User: The target is immunity protein Imm1 from Paracoccaceae.
Target sequence: MLETIEEKMSTQVTISESQTPLACSTVEEVMEALSQAAADADAAERPNIVHITSIAEDTLSVVVGANSLSNLAFQYAHGDPPYYSSRGISHADKPFLVAYSLAKHHTEIPQRYVIPVSDALKAVRQFLETNKLPTCVQWSEV
Starting minibinder: MEFIKKVDVSPKDLSKKYVRVKTNVIYEDGEVKLEEIDIYFTDDPDYFLVRDEKGNIYKVPSSKIPPQILYRLQKKLN

Predicted starting complex, target first:
Amino acid sequence: MLETIEEKMSTQVTISESQTPLACSTVEEVMEALSQAAADADAAERPNIVHITSIAEDTLSVVVGANSLSNLAFQYAHGDPPYYSSRGISHADKPFLVAYSLAKHHTEIPQRYVIPVSDALKAVRQFLETNKLPTCVQWSEV
Amino acid sequence: MEFIKKVDVSPKDLSKKYVRVKTNVIYEDGEVKLEEIDIYFTDDPDYFLVRDEKGNIYKVPSSKIPPQILYRLQKKLN
């Protein structure tokens, strides 16, 4: 029986409290990992950033555990610009959405990049189904 | 990435653990440049040290590091 799954052929989900990515084979496995991360973040009252690296190796990062709010960040597999952030309806920086990545580090996300969590999750599913920058949300180059 | 505060740190005092990224940098004067920078871990979790292409070193709060770059840093710790 095979003991390992080739990492290049699976979606990698990186959660801020764990430095070892979860290997997911299906969209449903990824969505379940996000749901669990959201529940954990809600219990800790501390929004977290989850990084989803597709089989195409582009990465979509999503804020979970911030009640009805979220943010998306996208980067191409090569790791160079352009970097994209979801664009919300506000023009303001404040109030920031504070979200954690790495055990002790956090980021402050300007309000203008904050979107409803329902829109963020729809975009995650689209990303996983297409392996491309989602088209169901607006983006700003950052 | 906004550079907040230029600091006087000897290169020999920089951590050996760092990531190199190419990103748009916004300097204090508002100038925006695409640069290849080195982002160094420090003993203080509230900030990183960043070296630009000219060798200038900046103290950048962890809170100002965008999610894309935080992912790169998280991967370095694995």

Reply: Every structure and binding effect here is a computational prediction, not a measurement.

User: Is the binder's Pro67→Ile mutant predicted to bind less well than the starting design?

Reply: No, it is predicted to bind better, and it becomes the running best. Pro67, in the binder's helix, rests on the target's Ile49 and Ala73. Isoleucine keeps both and also reaches Thr107 and Ile109, so the larger hydrophobic side chain probably fills this mostly nonpolar patch more fully.

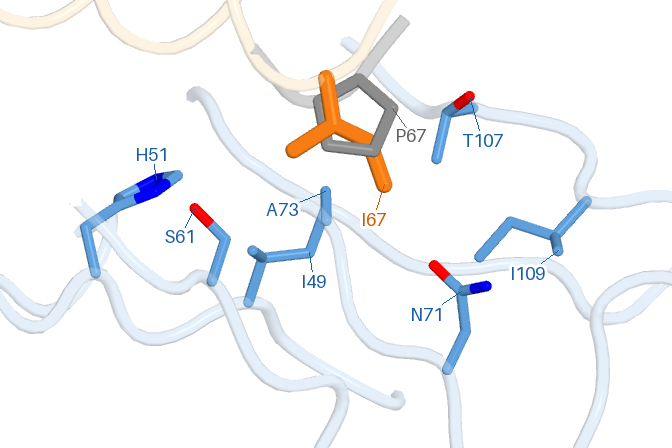
Pro67→Ile, with the old side chain in gray, the new one in orange, and target residues including Ile49, Ala73, Thr107 and Ile109 in blue. The close-ups each come from a single predicted structure, whose polar contacts are dashed; the text goes by what most predictions agree on, which may be fewer bonds.

User: Does Ser63→Arg confer improved recognition of the target in the model?

Reply: No; predicted recognition is essentially unaffected, and the running best stands. This binder loop residue lies against the target's Glu108, and arginine adds a salt bridge to it. Water may compete well enough for the charges to cancel any gain.

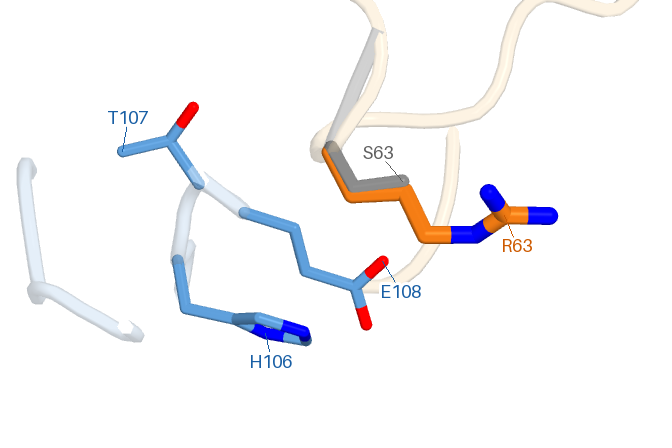
Ser63→Arg beside the target's His106, Thr107 and Glu108.

User: Comment on whether Pro61→Glu is expected to favour or disfavour binding.

Reply: It is expected to do neither, so it is not kept. Neither proline nor glutamate makes a stable target contact from this position on a binder strand.

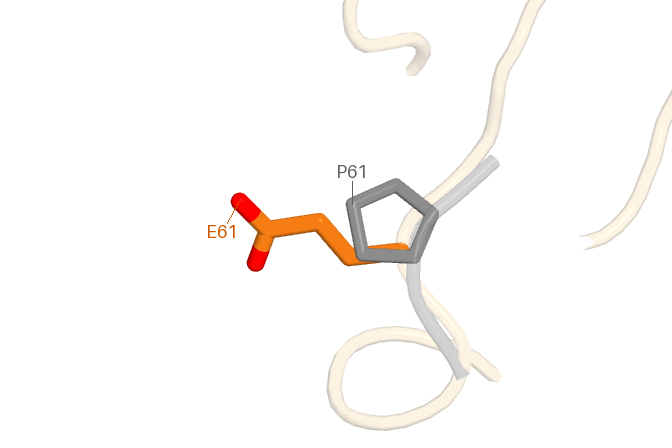
Pro61→Glu, with no target residue near enough to draw.

User: Is predicted complex formation favoured or disfavoured by Lys22→Phe/Phe48→Leu/Leu70→Ile?

Reply: Disfavoured in the prediction, so the changes are dropped. The binder's Phe48 lies against the target's His105, which leucine only grazes. Phe22 and Ile70 make marginal contacts, as their predecessors do, and the binder's Ile67 loses the target's Ile109. The missing ring at 48 may matter, but this mutant cannot separate the changes.

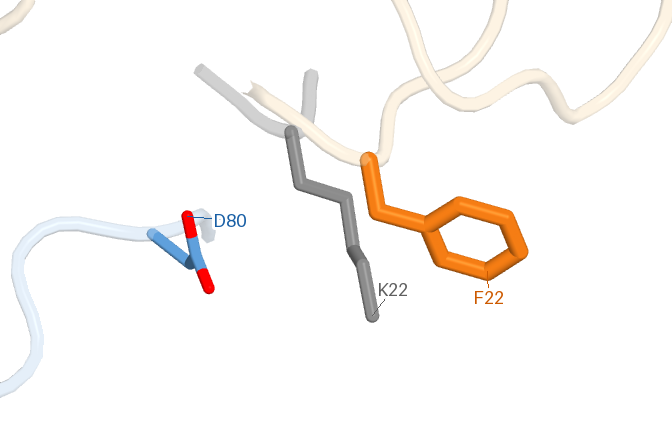
Lys22→Phe near the target's Asp80.

User: Is the Lys22→Leu/Ile67→Leu/Leu70→Glu mutant expected to bind less well than the running best?

Reply: Yes, it is expected to bind far less well, and it is discarded. No reliable bound arrangement emerges, so there are no new contacts to read. Leucine may fit the target's Ile49 patch differently from isoleucine, and Glu70 could bring an unpaired charge near the target's Ser101 and Leu102, but both ideas are conjecture.

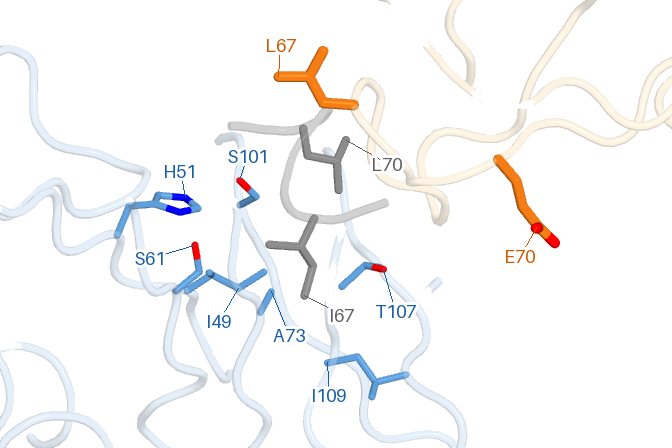
Ile67→Leu and Leu70→Glu laid onto the earlier design's pose, near the target's Ile49, Ala73, Ser101 and Thr107.

User: Does Asp44→Asn/Ser63→Gly/Gln74→Glu improve predicted recognition?

Reply: Yes, predicted recognition improves, and this mutant becomes the running best. In the binder's helix, Gln74 hydrogen-bonds to the backbone of the target's Ser16. Glu74 bonds with Ser16, Gln19, His51 and Ser101 while staying against Leu102, and a carboxylate suits such a cluster of donors. The binder's Gly63 trades side-chain contact with the target's Glu108 for a hydrogen bond between backbones. Position 44 stays off the interface. The glutamate network is a plausible contributor, though no change is isolated.

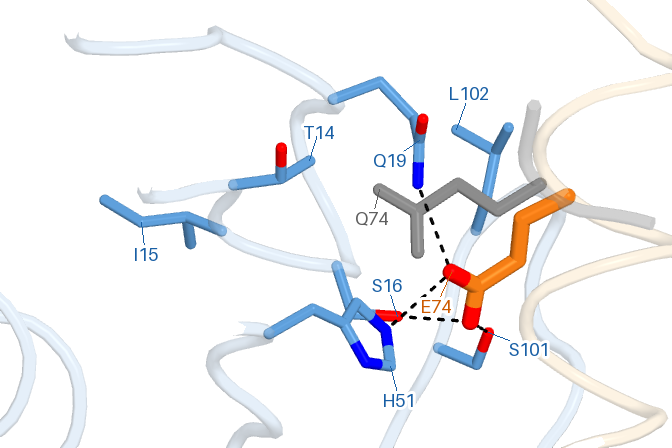
Gln74→Glu among the target's Ser16, Gln19, His51, Ser101 and Leu102.

User: Does the model suggest that Ile65→Arg favours or disfavours binding?

Reply: It strongly disfavours predicted binding and is rejected. Ile65, in the loop before the binder's helix, only brushes the target's Thr107, and the mutant cannot be placed with confidence. The contacts do not explain this; perhaps isoleucine supports the binder's own fold.

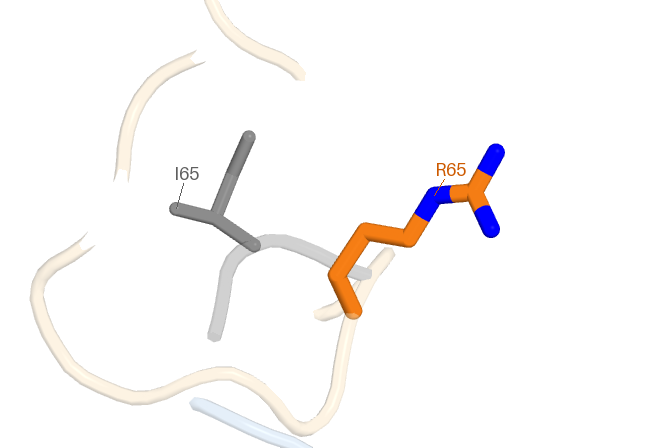
Ile65→Arg, with no target residue within drawing range.

User: Is complex formation expected to be favoured or disfavoured by Gly63→Tyr/Leu70→His/Tyr71→Leu?

Reply: Heavily disfavoured in the model, so the running best stays. Tyr63 keeps the backbone bond to the target's Glu108 and spreads over His106 and Thr107. His70 hydrogen-bonds to the target's Ser101, where leucine simply rests, and the binder's Glu74 loses its own bond to that serine. Leu71 still meets the target's His51 and Thr59, but without a ring. Disturbance around Ser101 or the smaller side chain at 71 might outweigh the added contacts.

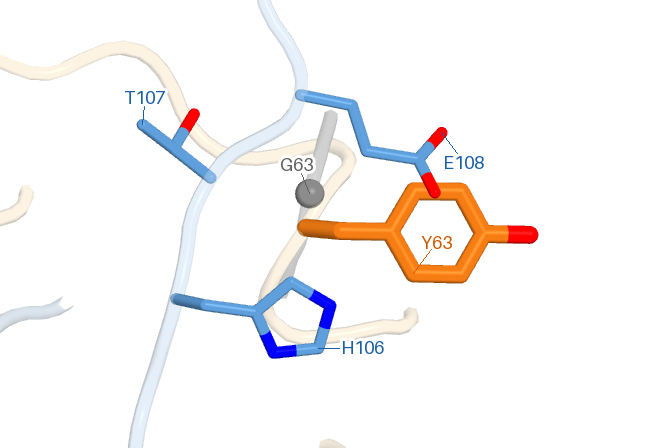
Gly63→Tyr alongside the target's His106, Thr107 and Glu108.

User: Is the Phe48→Thr/Ser62→Thr/Gly63→Thr mutant modelled as binding less well than the running best?

Reply: Yes, much less well by prediction, and it is set aside. Thr48 gives up phenylalanine's contact with the target's His105, although Thr62 now leans on that histidine. Thr63 touches the target's His106 and Glu108 but lacks glycine's backbone bond, and the binder's Ile67 slips off the target's Ile49. Branched threonines may reshape the loop, though the loss of Phe48 could matter as much.

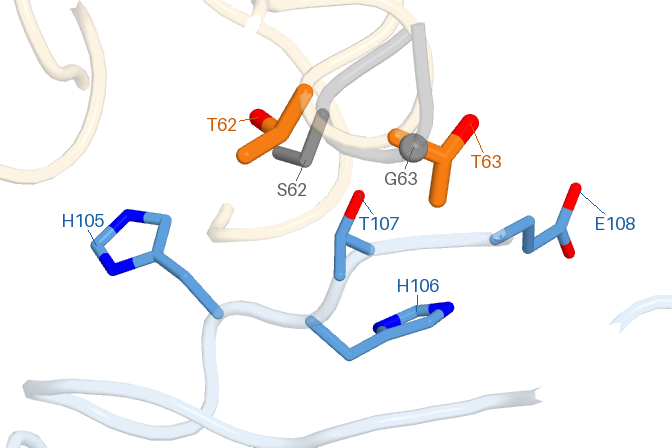
Gly63→Thr and Ser62→Thr next to the target's His105 through Glu108.

User: Is Ile69→Val predicted to improve recognition?

Reply: No, predicted recognition worsens, so Ile69 stays. Both side chains sit against the target's Tyr83, but the shorter valine probably covers the ring less well. The binder's Lys22 also loses its contact with the target's Asp80 and its backbone bond to Tyr83, while the binder's Arg72 gains a salt bridge with Asp80 that apparently does not compensate.

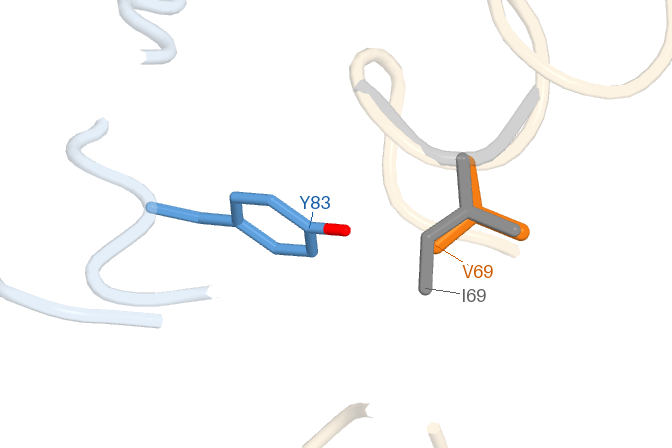
Ile69→Val against the target's Tyr83.

User: Comment on whether Pro66→Glu favours or disfavours modelled binding.

Reply: It sharply disfavours modelled binding and is not kept. Pro66 only skims the target's Val142, yet the mutant yields no dependable complex. Proline's rigidity may set up the binder's helix, which follows directly, or the new charge may be unwelcome near the target's C-terminus.

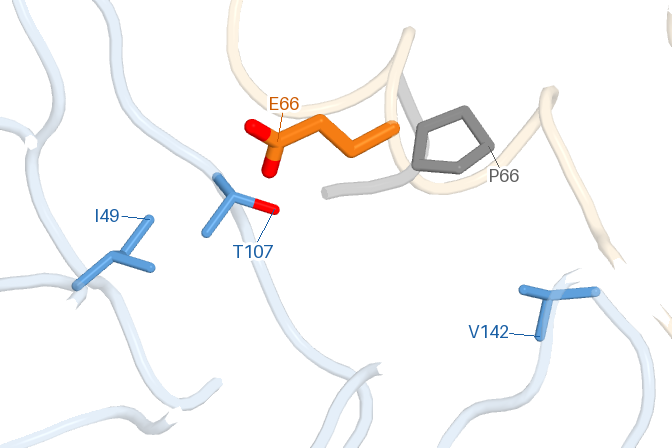
Pro66→Glu overlaid on the earlier design's pose, near the target's Ile49, Thr107 and Val142.

User: In the predictions, does Ile67→Tyr/Gln68→Tyr/Arg72→Thr favour or disfavour complex formation?

Reply: Predicted formation is strongly disfavoured, leaving the running best in place. Tyr67 reaches more of the target, including Ser61, Val63 and Asn71. However, Tyr68 loses glutamine's hydrogen bonds to the target backbone at Phe74 and Tyr84, and Thr72 loses arginine's bond to the Gly79 backbone. The binder's Glu74 also stops bonding with the target's Ser16, Gln19 and His51. The bulky rings may push the helix away from its polar partners.

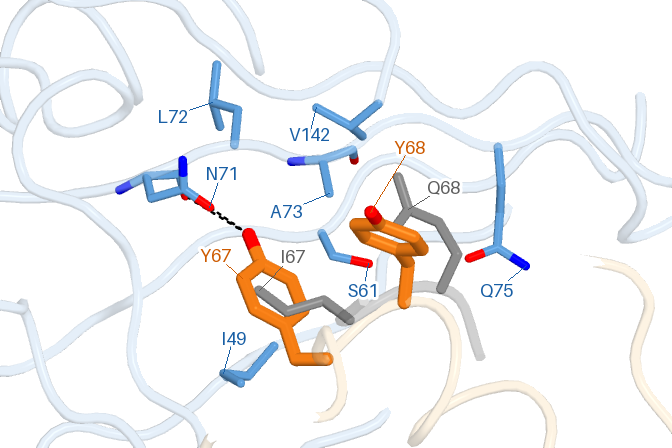
Ile67→Tyr and Gln68→Tyr near the target's Ile49, Ser61, Asn71, Ala73, Gln75 and Val142.

User: Is the Thr23→Gly/Ile67→Pro/Tyr71→Phe mutant predicted to bind less well than the running best?

Reply: Yes, its predicted binding is weaker, and it is dropped. Pro67 keeps the target's Ala73 but loses Ile49 and Thr107, consistent with isoleucine's earlier advantage. Phe71 meets the target's His51 and Thr59 as tyrosine does, and position 23 remains peripheral. The return to proline probably contributes, but the other changes are not cleared.

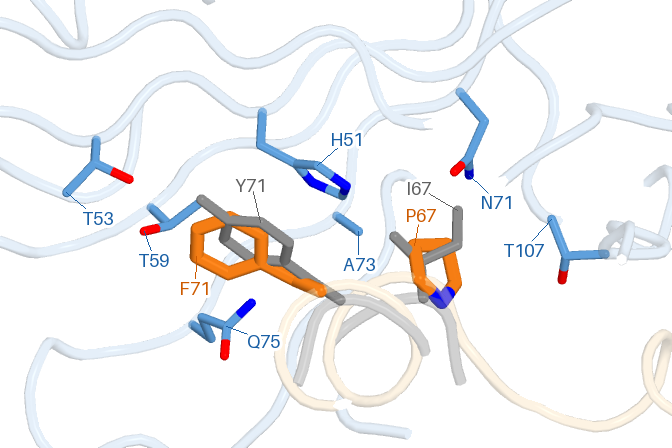
Ile67→Pro and Tyr71→Phe with the target's His51, Thr53, Thr59, Ala73 and Thr107.

User: Does Arg72→Glu confer better recognition in the model?

Reply: No, modelled recognition worsens, so arginine is retained. From the binder's helix, Arg72 lies against the target's Gly79 and hydrogen-bonds to its backbone. Glutamate cannot donate that bond and pairs with the target's Gln75 instead. Its negative charge may also sit poorly near the target's Asp80.

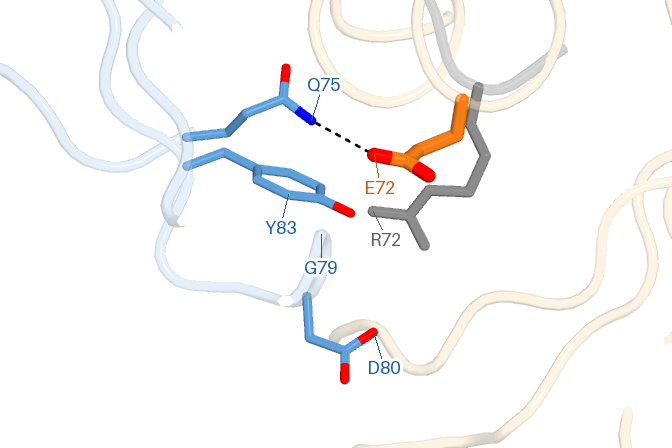
Arg72→Glu near the target's Gln75, Gly79, Asp80 and Tyr83.

User: Would you expect Asp46→Tyr to favour or disfavour binding?

Reply: Neither; predicted binding is about the same, and the running best stands. Asp46, in a binder loop, has no lasting target contact. Tyrosine reaches the target's His106, but this contact at the rim seems to add little.

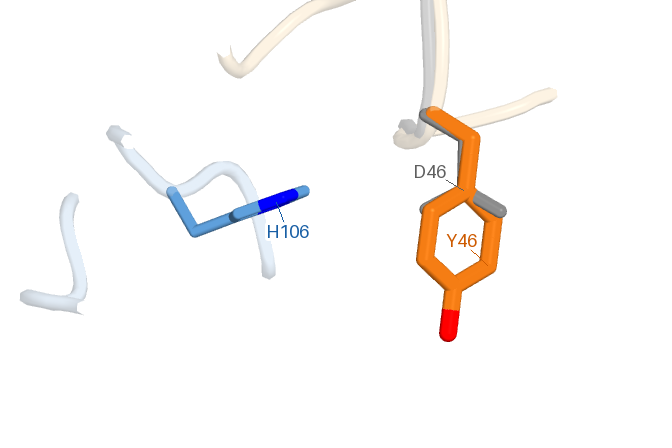
Asp46→Tyr beside the target's His106.

User: Is computed complex formation favoured or disfavoured by Lys22→Arg/Asp46→Ser/Leu70→Ile?

Reply: Greatly disfavoured in the computation, and the mutant is rejected. In the running best, Lys22 touches the target's Asp80 and Leu70 rests on its Ser101, but the mutant has no trustworthy docked structure to compare. Because position 46 tolerates tyrosine, suspicion leans toward the other changes, without singling out either.

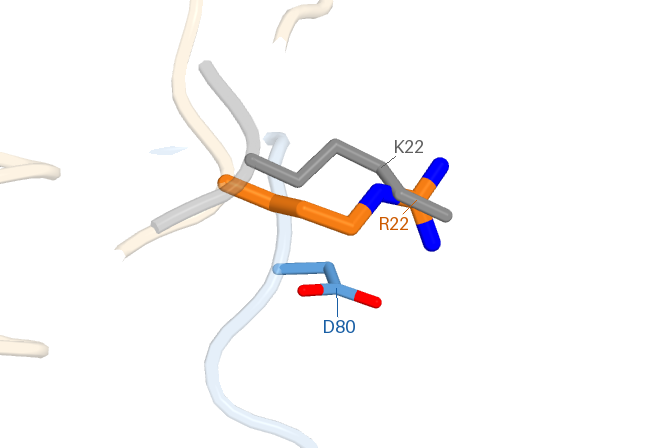
Lys22→Arg superimposed on the earlier design's pose, near the target's Asp80.

User: Which design is best overall?

Reply: It is the one carrying Asp44→Asn/Ser63→Gly/Pro67→Ile/Gln74→Glu, predicted to bind far better than the start and with a confidently modelled interface.
Final sequence: MEFIKKVDVSPKDLSKKYVRVKTNVIYEDGEVKLEEIDIYFTDNPDYFLVRDEKGNIYKVPSGKIPIQILYRLEKKLN

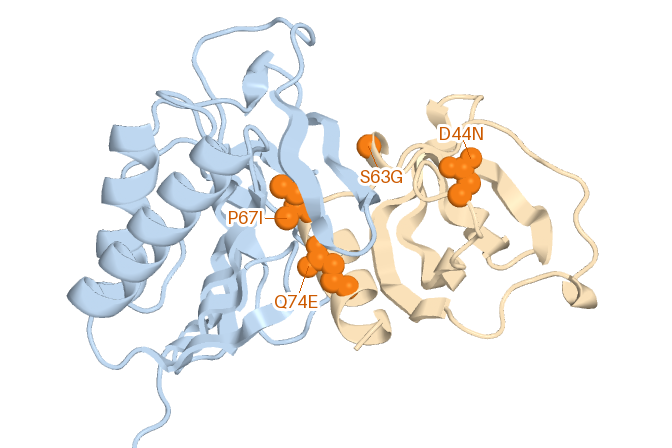
The final complex, with the target pale blue, the binder pale orange and the side chains that differ from the start as orange spheres.

User: What does this target want from a binder?

Reply: The predictions favour a helix that combines fitted hydrophobic side chains with well-placed polar ones. Single changes support isoleucine at binder position 67 for the target's Ile49, Ala73 and Thr107, isoleucine at 69 against Tyr83, and arginine at 72 for the Gly79 backbone. They also favour keeping Ile65 and Pro66 just before the helix, despite their faint contacts.

Evidence from combined changes is less certain. It points to the binder's Glu74 among the target's Ser16, Gln19, His51 and Ser101, and to Gln68 for bonding with the target backbone. It also supports keeping the binder's Leu70 on the target's Ser101, Tyr71 on His51 and Thr59, Phe48 on His105, Lys22 by Asp80, and Gly63 paired with the Glu108 backbone.

The predictions argue against arginine at binder position 65, glutamate at 66 or 72, shortening Ile69, and probably crowding 67 and 68 with rings. Extra contacts at the rim, such as those from Arg63 or Tyr46, bring no predicted gain.